# A minibinder against a Bacteroidota family 1 glycosyltransferase

The surface covered by this binder includes a strand of the target, a neighboring helix, the C-terminal tail and a loop near the N-terminus. The target is a glycosyltransferase family 1 protein from a Bacteroidota bacterium, and the binder is a 91-residue minibinder. All structures and binding effects described here are computed predictions, not laboratory measurements.

Target sequence: MNIYLKIQLVIGNFVLKKKLKHSRRTKKVHNLKTAKRIGIVFNATEQDDYRQVSGFVKDIQDRGIEVKVLGFVNDKDAPNEYLLKKNFSYFLKKSLNWYGKPANPEVERFLNEKFDIVIDFSLDNDYLFKYIMALSPSRFKVGKFKEPNNYYDFMIRINKDKDLKYLIEQTSHYLEVINRPELSPSLMNI

Starting binder sequence: MKEEKYFEIRKTVKDENGNEYLLVLISKNPKLLKKLLDKYEDEPLLGFKKSGKDVVFILDDGNKVIIDASQLSDDNLIYFRDSDILIRIIK

Each mutant carries one or more replacements in the binder and is compared with the parent sequence, meaning the best design up to that point.

## Strands 3 and 4 and the loops flanking strand 5

The first mutant combines p.Asn63Thr and p.Asp75Asn. Binder Asn63, in strand 4, rests on target Val29 and hydrogen bonds to the backbone of target Lys27 and Val29, while loop residue Asp75 only grazes target Asn159 and Tyr166. The pair is predicted to be strongly deleterious, and no reliable placement on the target emerges. Threonine may be too short for those hydrogen bonds, or the lost negative charge may matter, but the two effects cannot be separated.

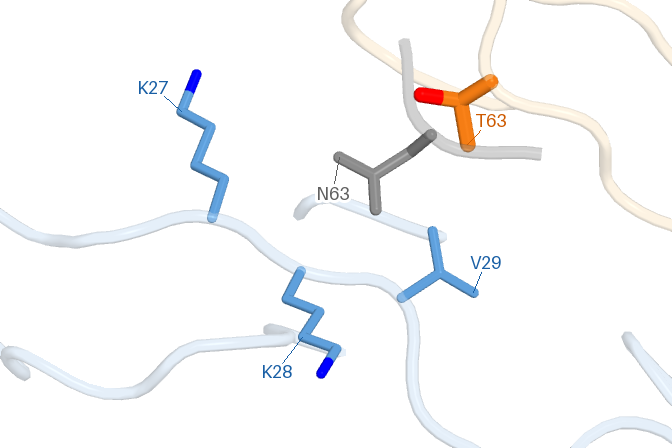
The p.Asn63Thr site beside target Lys27, Lys28 and Val29, with the old side chain in gray, the new one in orange and target residues in blue. Here and below, any dashes link polar atoms that lie close in one sampled model; the description keeps to bonds found in a majority of the models.

Just beyond strand 5, p.Arg81Trp replaces a binder arginine that pairs backbones with target Asp153 and hydrogen bonds with target Lys27, Asn150 and Tyr152. This is predicted to destabilize the complex severely, leaving its arrangement uncertain. A rigid, bulky indole probably cannot serve these polar loops as a flexible arginine does.

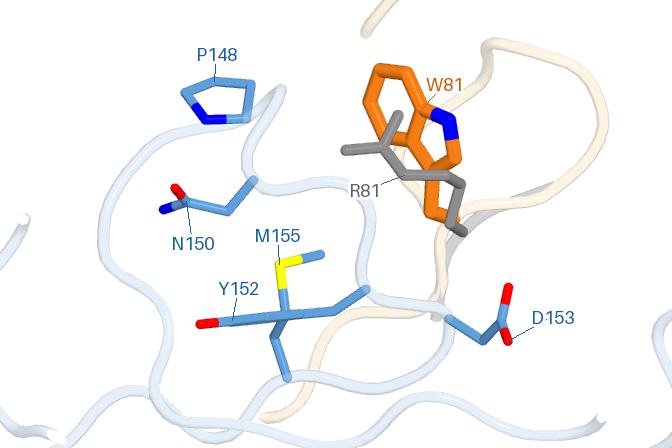
The p.Arg81Trp site with target Asn150, Tyr152 and Asp153.

With p.Lys64Val, the change falls on a strand 4 residue whose backbone hydrogen bonds to target Asn179. The replacement is predicted to diminish binding, and the mutant has no dependable docked structure. Valine could make the same backbone bond, so that contact does not explain the loss.

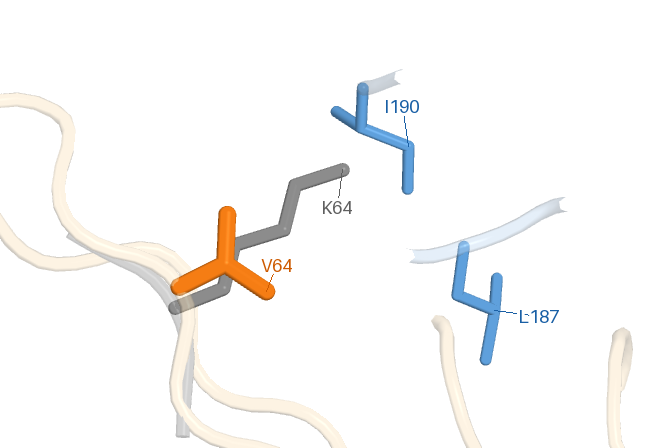
The p.Lys64Val site near target Leu187 and Ile190.

In strand 3, binder Val56 lies against target Ile190. Replacing it through p.Val56Pro is predicted to be deleterious, and the binder's position becomes unclear. Proline lacks an amide hydrogen and restricts the backbone, so it may distort the binder's own sheet.

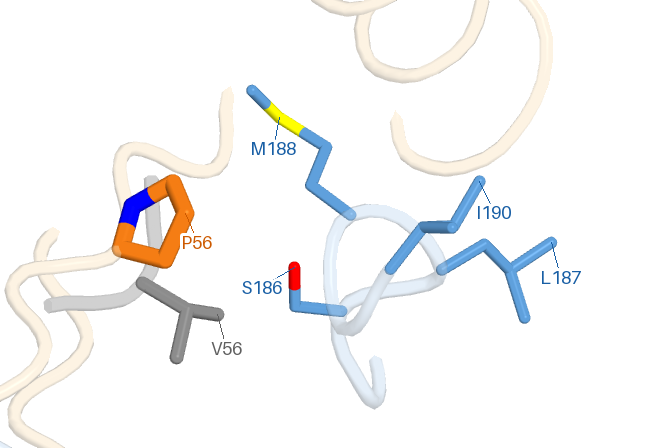
The p.Val56Pro site with target residues Ser186, Leu187, Met188 and Ile190.

## Strand 5 and the loop leading into it

Binder strand 5 runs alongside target residues 153 to 157, joining the two proteins through backbone hydrogen bonds. Here p.Phe80His alters a ring that sits against target Phe154. The mutant is predicted to diminish binding sharply and yields no trustworthy complex. Histidine is smaller and more polar, and likely a poor partner for this hydrophobic spot.

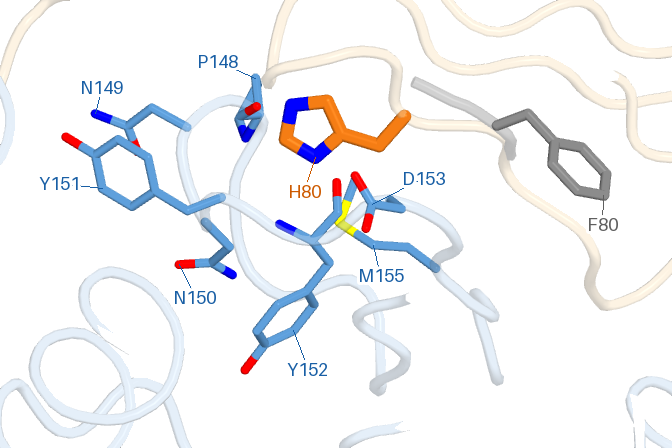
The p.Phe80His site near target Tyr152, Asp153 and Met155.

Another mutant joins p.Ile78Val with p.Tyr79Asn. Binder Ile78 contacts target Phe154 and Tyr174. Binder Tyr79 lies over target Phe145, Met155 and Arg157, pairing backbones with Met155 and hydrogen bonding to Arg157. Together the replacements are predicted to be highly deleterious, and docking is unresolved. Both shrink side chains, plausibly removing nonpolar contact from both faces of the strand.

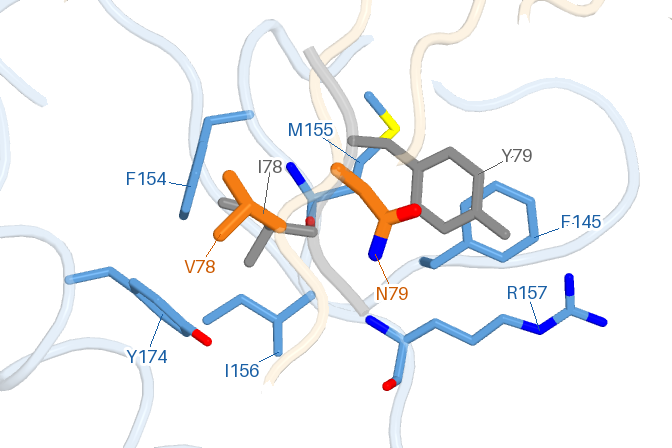
The p.Ile78Val and p.Tyr79Asn mutant overlaid on the parent's pose, with target Phe145, Phe154, Met155, Arg157 and Tyr174.

In the preceding loop, p.Leu72Pro changes a binder residue that merely brushes target Tyr174. It is predicted to destabilize the complex greatly, with no convincing binding mode. So light a contact hardly accounts for this, and proline more likely disturbs the shape of the loop.

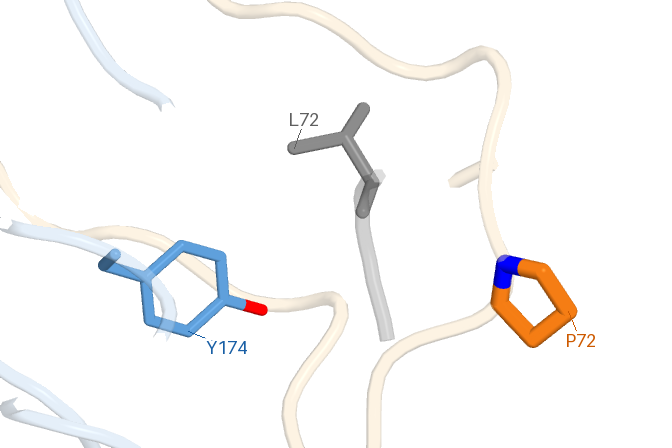
The p.Leu72Pro mutant overlaid on the parent's pose beside target Tyr174.

The replacement p.Tyr79Asn returns with p.Phe80Met, changing the binder rings that cover target Phe145, Met155 and Arg157 on one face and Phe154 on the other. This combination is predicted to be deleterious, and again the binder cannot be placed with confidence. Lost aromatic packing is a reasonable explanation, although neither replacement is tested alone.

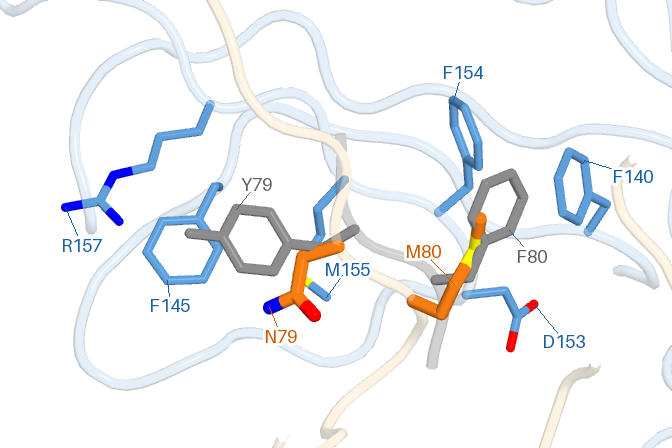
The p.Tyr79Asn and p.Phe80Met sites with target Phe145, Phe154, Met155 and Arg157.

## The sheet facing the target's tail and hydrophobic patch

In strand 3, p.Asp54Glu lengthens an acidic binder side chain that touches target Leu187. The change is predicted to be beneficial, and this mutant becomes the parent sequence. Glu54 now leans on target Leu183. Its extra methylene may give a better fit against the tail while preserving the charge.

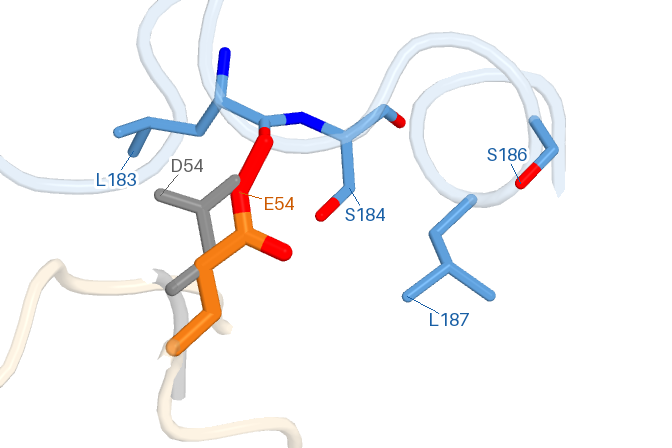
The p.Asp54Glu site with target Leu183, Ser184, Ser186 and Leu187.

On this background, p.Asn63Asp puts a charge on the binder residue that bonds to the backbone of target Lys27 and Val29. It is predicted to diminish binding, so the parent sequence stands. Asp63 keeps its Val29 contacts but loses the Lys27 bond, perhaps because aspartate, unlike asparagine, has no side-chain hydrogen to donate. Binder Arg88 also comes near target Arg157, bringing like charges together.

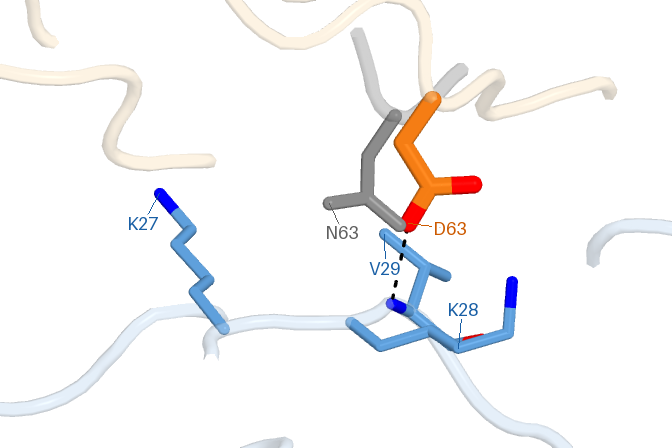
The p.Asn63Asp site with target Lys27, Lys28 and Val29.

Next, p.Lys64Glu reverses a neighboring charge. In the current parent, binder Lys64 keeps its backbone bond to target Asn179, lies along Leu187 and Met188, and hydrogen bonds to the Met188 backbone. The reversal is predicted to destabilize the complex badly, and no credible pose remains. Since valine also fares poorly here, lysine's long reach and hydrogen-donating tip may help hold the target's tail.

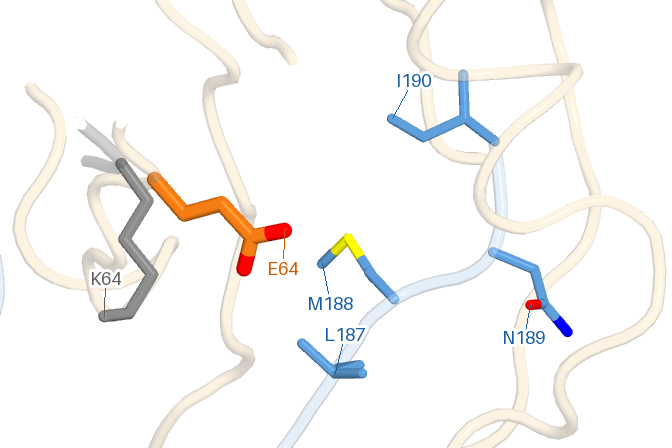
The p.Lys64Glu site with target Leu187, Met188, Asn189 and Ile190.

A double mutant pairs p.Asn63Asp with p.Leu77Tyr. Binder Asn63 again starts out bonded to target Lys27 and Val29, and Leu77, in strand 5, meets target Arg157 through backbone pairing. The pair is predicted to boost binding, and both replacements enter the parent sequence. Asp63 keeps its Val29 contacts and forms a salt bridge with target Lys28. Tyr77 retains the pairing and now lies against Arg157, which binder Tyr79 releases. Elsewhere, binder Tyr6 hydrogen bonds to target Glu147, and binder Arg81 gains a salt bridge with target Asp153 while trading its bond to target Lys27 for a like-charge approach.

Because p.Asn63Asp alone is predicted to be deleterious in the same parent, the tyrosine appears to make the difference, plausibly by offering arginine a broad aromatic face. Whether it needs Asp63 is untested.

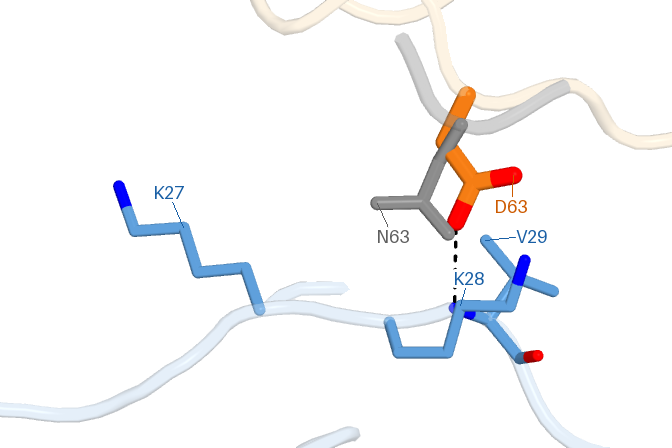
The p.Asn63Asp site of the double mutant, with target Lys27, Lys28 and Val29.

Further along strand 4, p.Val65Leu enlarges a binder side chain that touches target Val29 and Ile178. This is predicted to stabilize the complex and is carried forward. Leu65 keeps Ile178 and reaches target Phe154, while binder Phe80 switches from Phe154 to Val29 and Asp63 settles against target Lys28. The two hydrophobic residues effectively trade partners, which probably fills the patch more snugly.

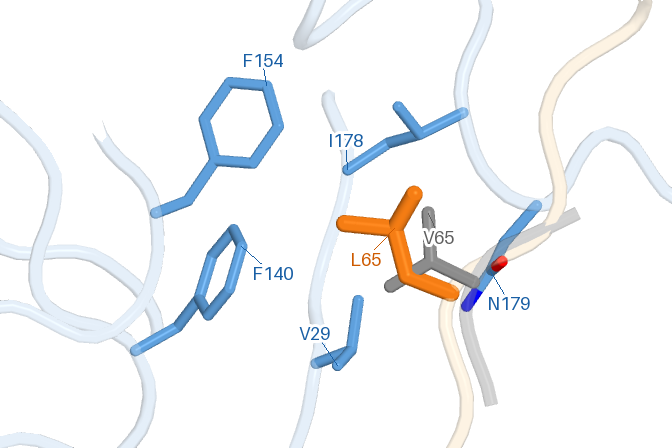
The p.Val65Leu site with target Val29, Phe140, Phe154 and Ile178.

## The helix contacts and the rim

In the loop before strand 5, p.Asn76Val replaces a binder asparagine that nestles against target Ile156 and Ile158 and hydrogen bonds to Tyr166, Gln170 and Tyr174 on the helix. The mutant is predicted to be strongly deleterious. Valine touches Tyr166 and Gln170 but cannot reproduce the amide's bonds, which is the likely cost. Binder Tyr6 and Lys28 also lose target Glu147, and binder Asp75 loses its salt bridge with target Lys162. Bonds gained from binder Ser73 to Gln170 and Tyr79 to Arg157 apparently do not compensate.

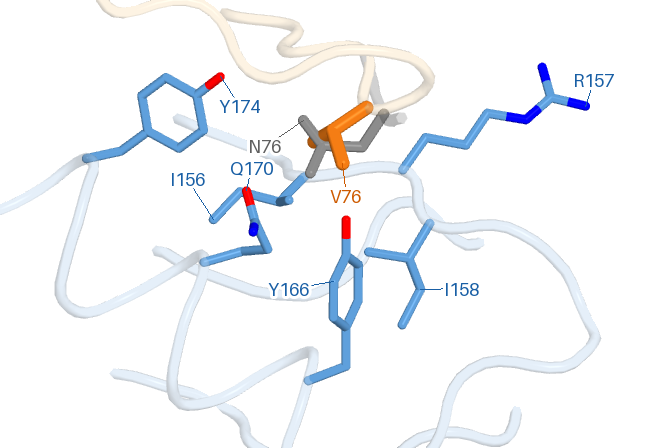
The p.Asn76Val site with target Ile156, Ile158, Tyr166, Gln170 and Tyr174.

Back in strand 3, p.Val56Ala trims a binder residue that by now has no persistent contact with the target. It is predicted to diminish binding substantially. Ala56 only skims target Leu187 and Ile190, binder Glu54 and Lys64 gain bonds to the tail, and binder Asn76 loses target Ile158. These shifts do not readily explain so large a loss. Both alanine and proline favor strands less than valine does, suggesting that Val56 supports the binder's fold.

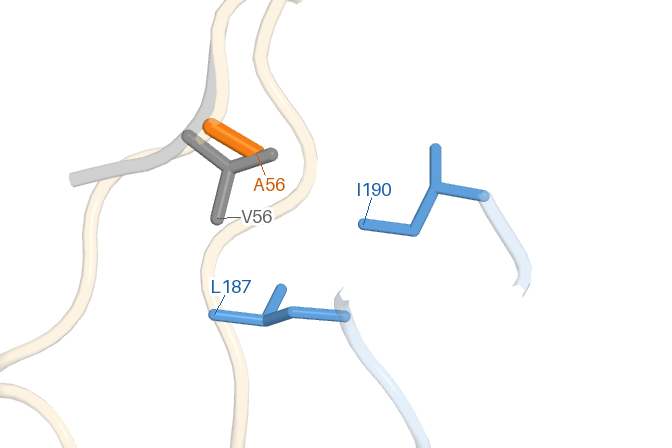
The p.Val56Ala site near target Leu187 and Ile190.

At the binder's N-terminus, p.Lys2Ser changes a loop residue with no lasting target contact. The replacement is predicted to be neutral and is not retained. Serine does not engage the target either, consistent with a position outside the interface.

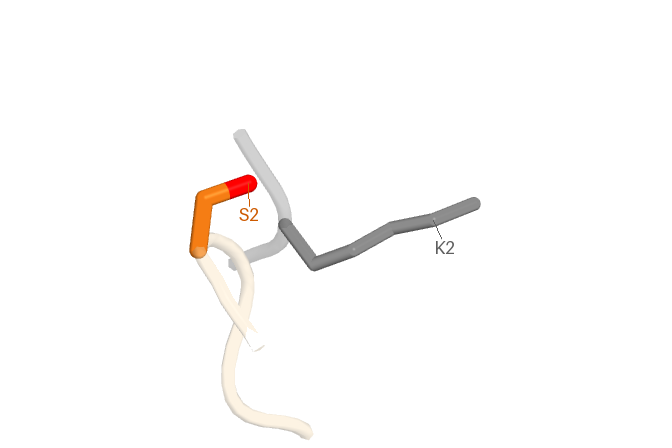
The p.Lys2Ser site, with no target residue near enough to draw.

Binder Gln71, in a loop, lies against target His173 and Val177 and bonds to His173 through its backbone. Adding a charge with p.Gln71Glu is predicted to destabilize the complex markedly. Glu71 keeps those contacts and even gains a salt bridge with target Arg180, but the bridge from binder Asp75 to target Lys162 disappears. That loss, or the cost of partly burying a carboxylate, may outweigh the new ion pair.

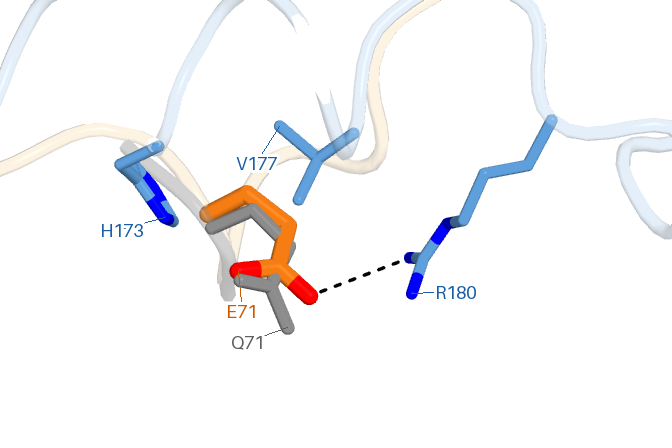
The p.Gln71Glu site with target His173, Val177 and Arg180.

The replacement p.Lys49Ile affects a binder loop residue that touches the target's tail in the starting design but has no regular contact in the current parent. It is predicted to be highly deleterious. Ile49 makes no stable contact either, yet the binder shifts on the target. The links to target Glu147 and Lys162 are lost, while binder Tyr79 regains target Arg157 and Arg81 bonds to the backbone of target Pro148. Nothing at position 49 itself explains the movement.

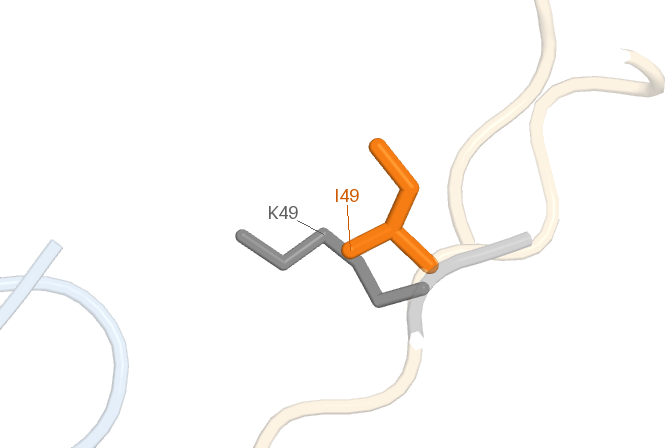
The p.Lys49Ile site with the parent overlaid on the mutant's pose and no target residue near enough to draw.

## The interface as a whole

The best design carries p.Asp54Glu, p.Asn63Asp, p.Val65Leu and p.Leu77Tyr. It is predicted to bind far better than the starting design, and its interface is modelled with confidence.

Final binder sequence: MKEEKYFEIRKTVKDENGNEYLLVLISKNPKLLKKLLDKYEDEPLLGFKKSGKEVVFILDDGDKLIIDASQLSDDNYIYFRDSDILIRIIK

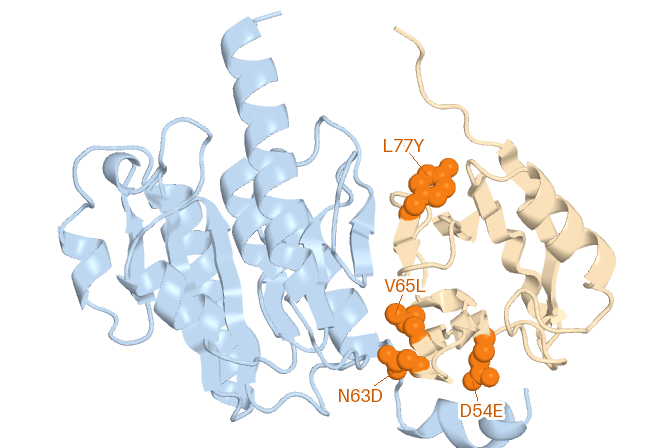
The final complex, with the target in pale blue, the binder in pale orange and side chains that differ from the start as orange spheres.

The predictions favor a binder whose strand 5 pairs backbones with target residues 153 to 157 and whose strand 4 bonds to target Asn179. Hydrophobic side chains fill the space between them, with binder Leu65, Ile67, Ile78 and Phe80 covering target Val29, Phe154, Tyr174, Val177 and Ile178. Aromatic rings at binder positions 77 and 79 suit target Arg157, Phe145 and Met155.

Around this core, the predictions favor specific polar residues in the binder: asparagine at 76 for the helix's hydrogen-bonding groups, neutral glutamine at 71, arginine at 81 for target Asp153, and lysine at 64. Aspartate at 63 is favored only in company with Tyr77. Binder Glu54, Val56 and Lys49 are also worth keeping, although none has a steady contact in the final complex.

The changes to avoid, by these predictions, are proline at 56 or 72, smaller or more polar side chains at 78 to 80, and nonpolar substitutes for Asn76 or Arg81. An added salt bridge is not enough to recommend a replacement, since contacts elsewhere on the interface may be lost as it forms.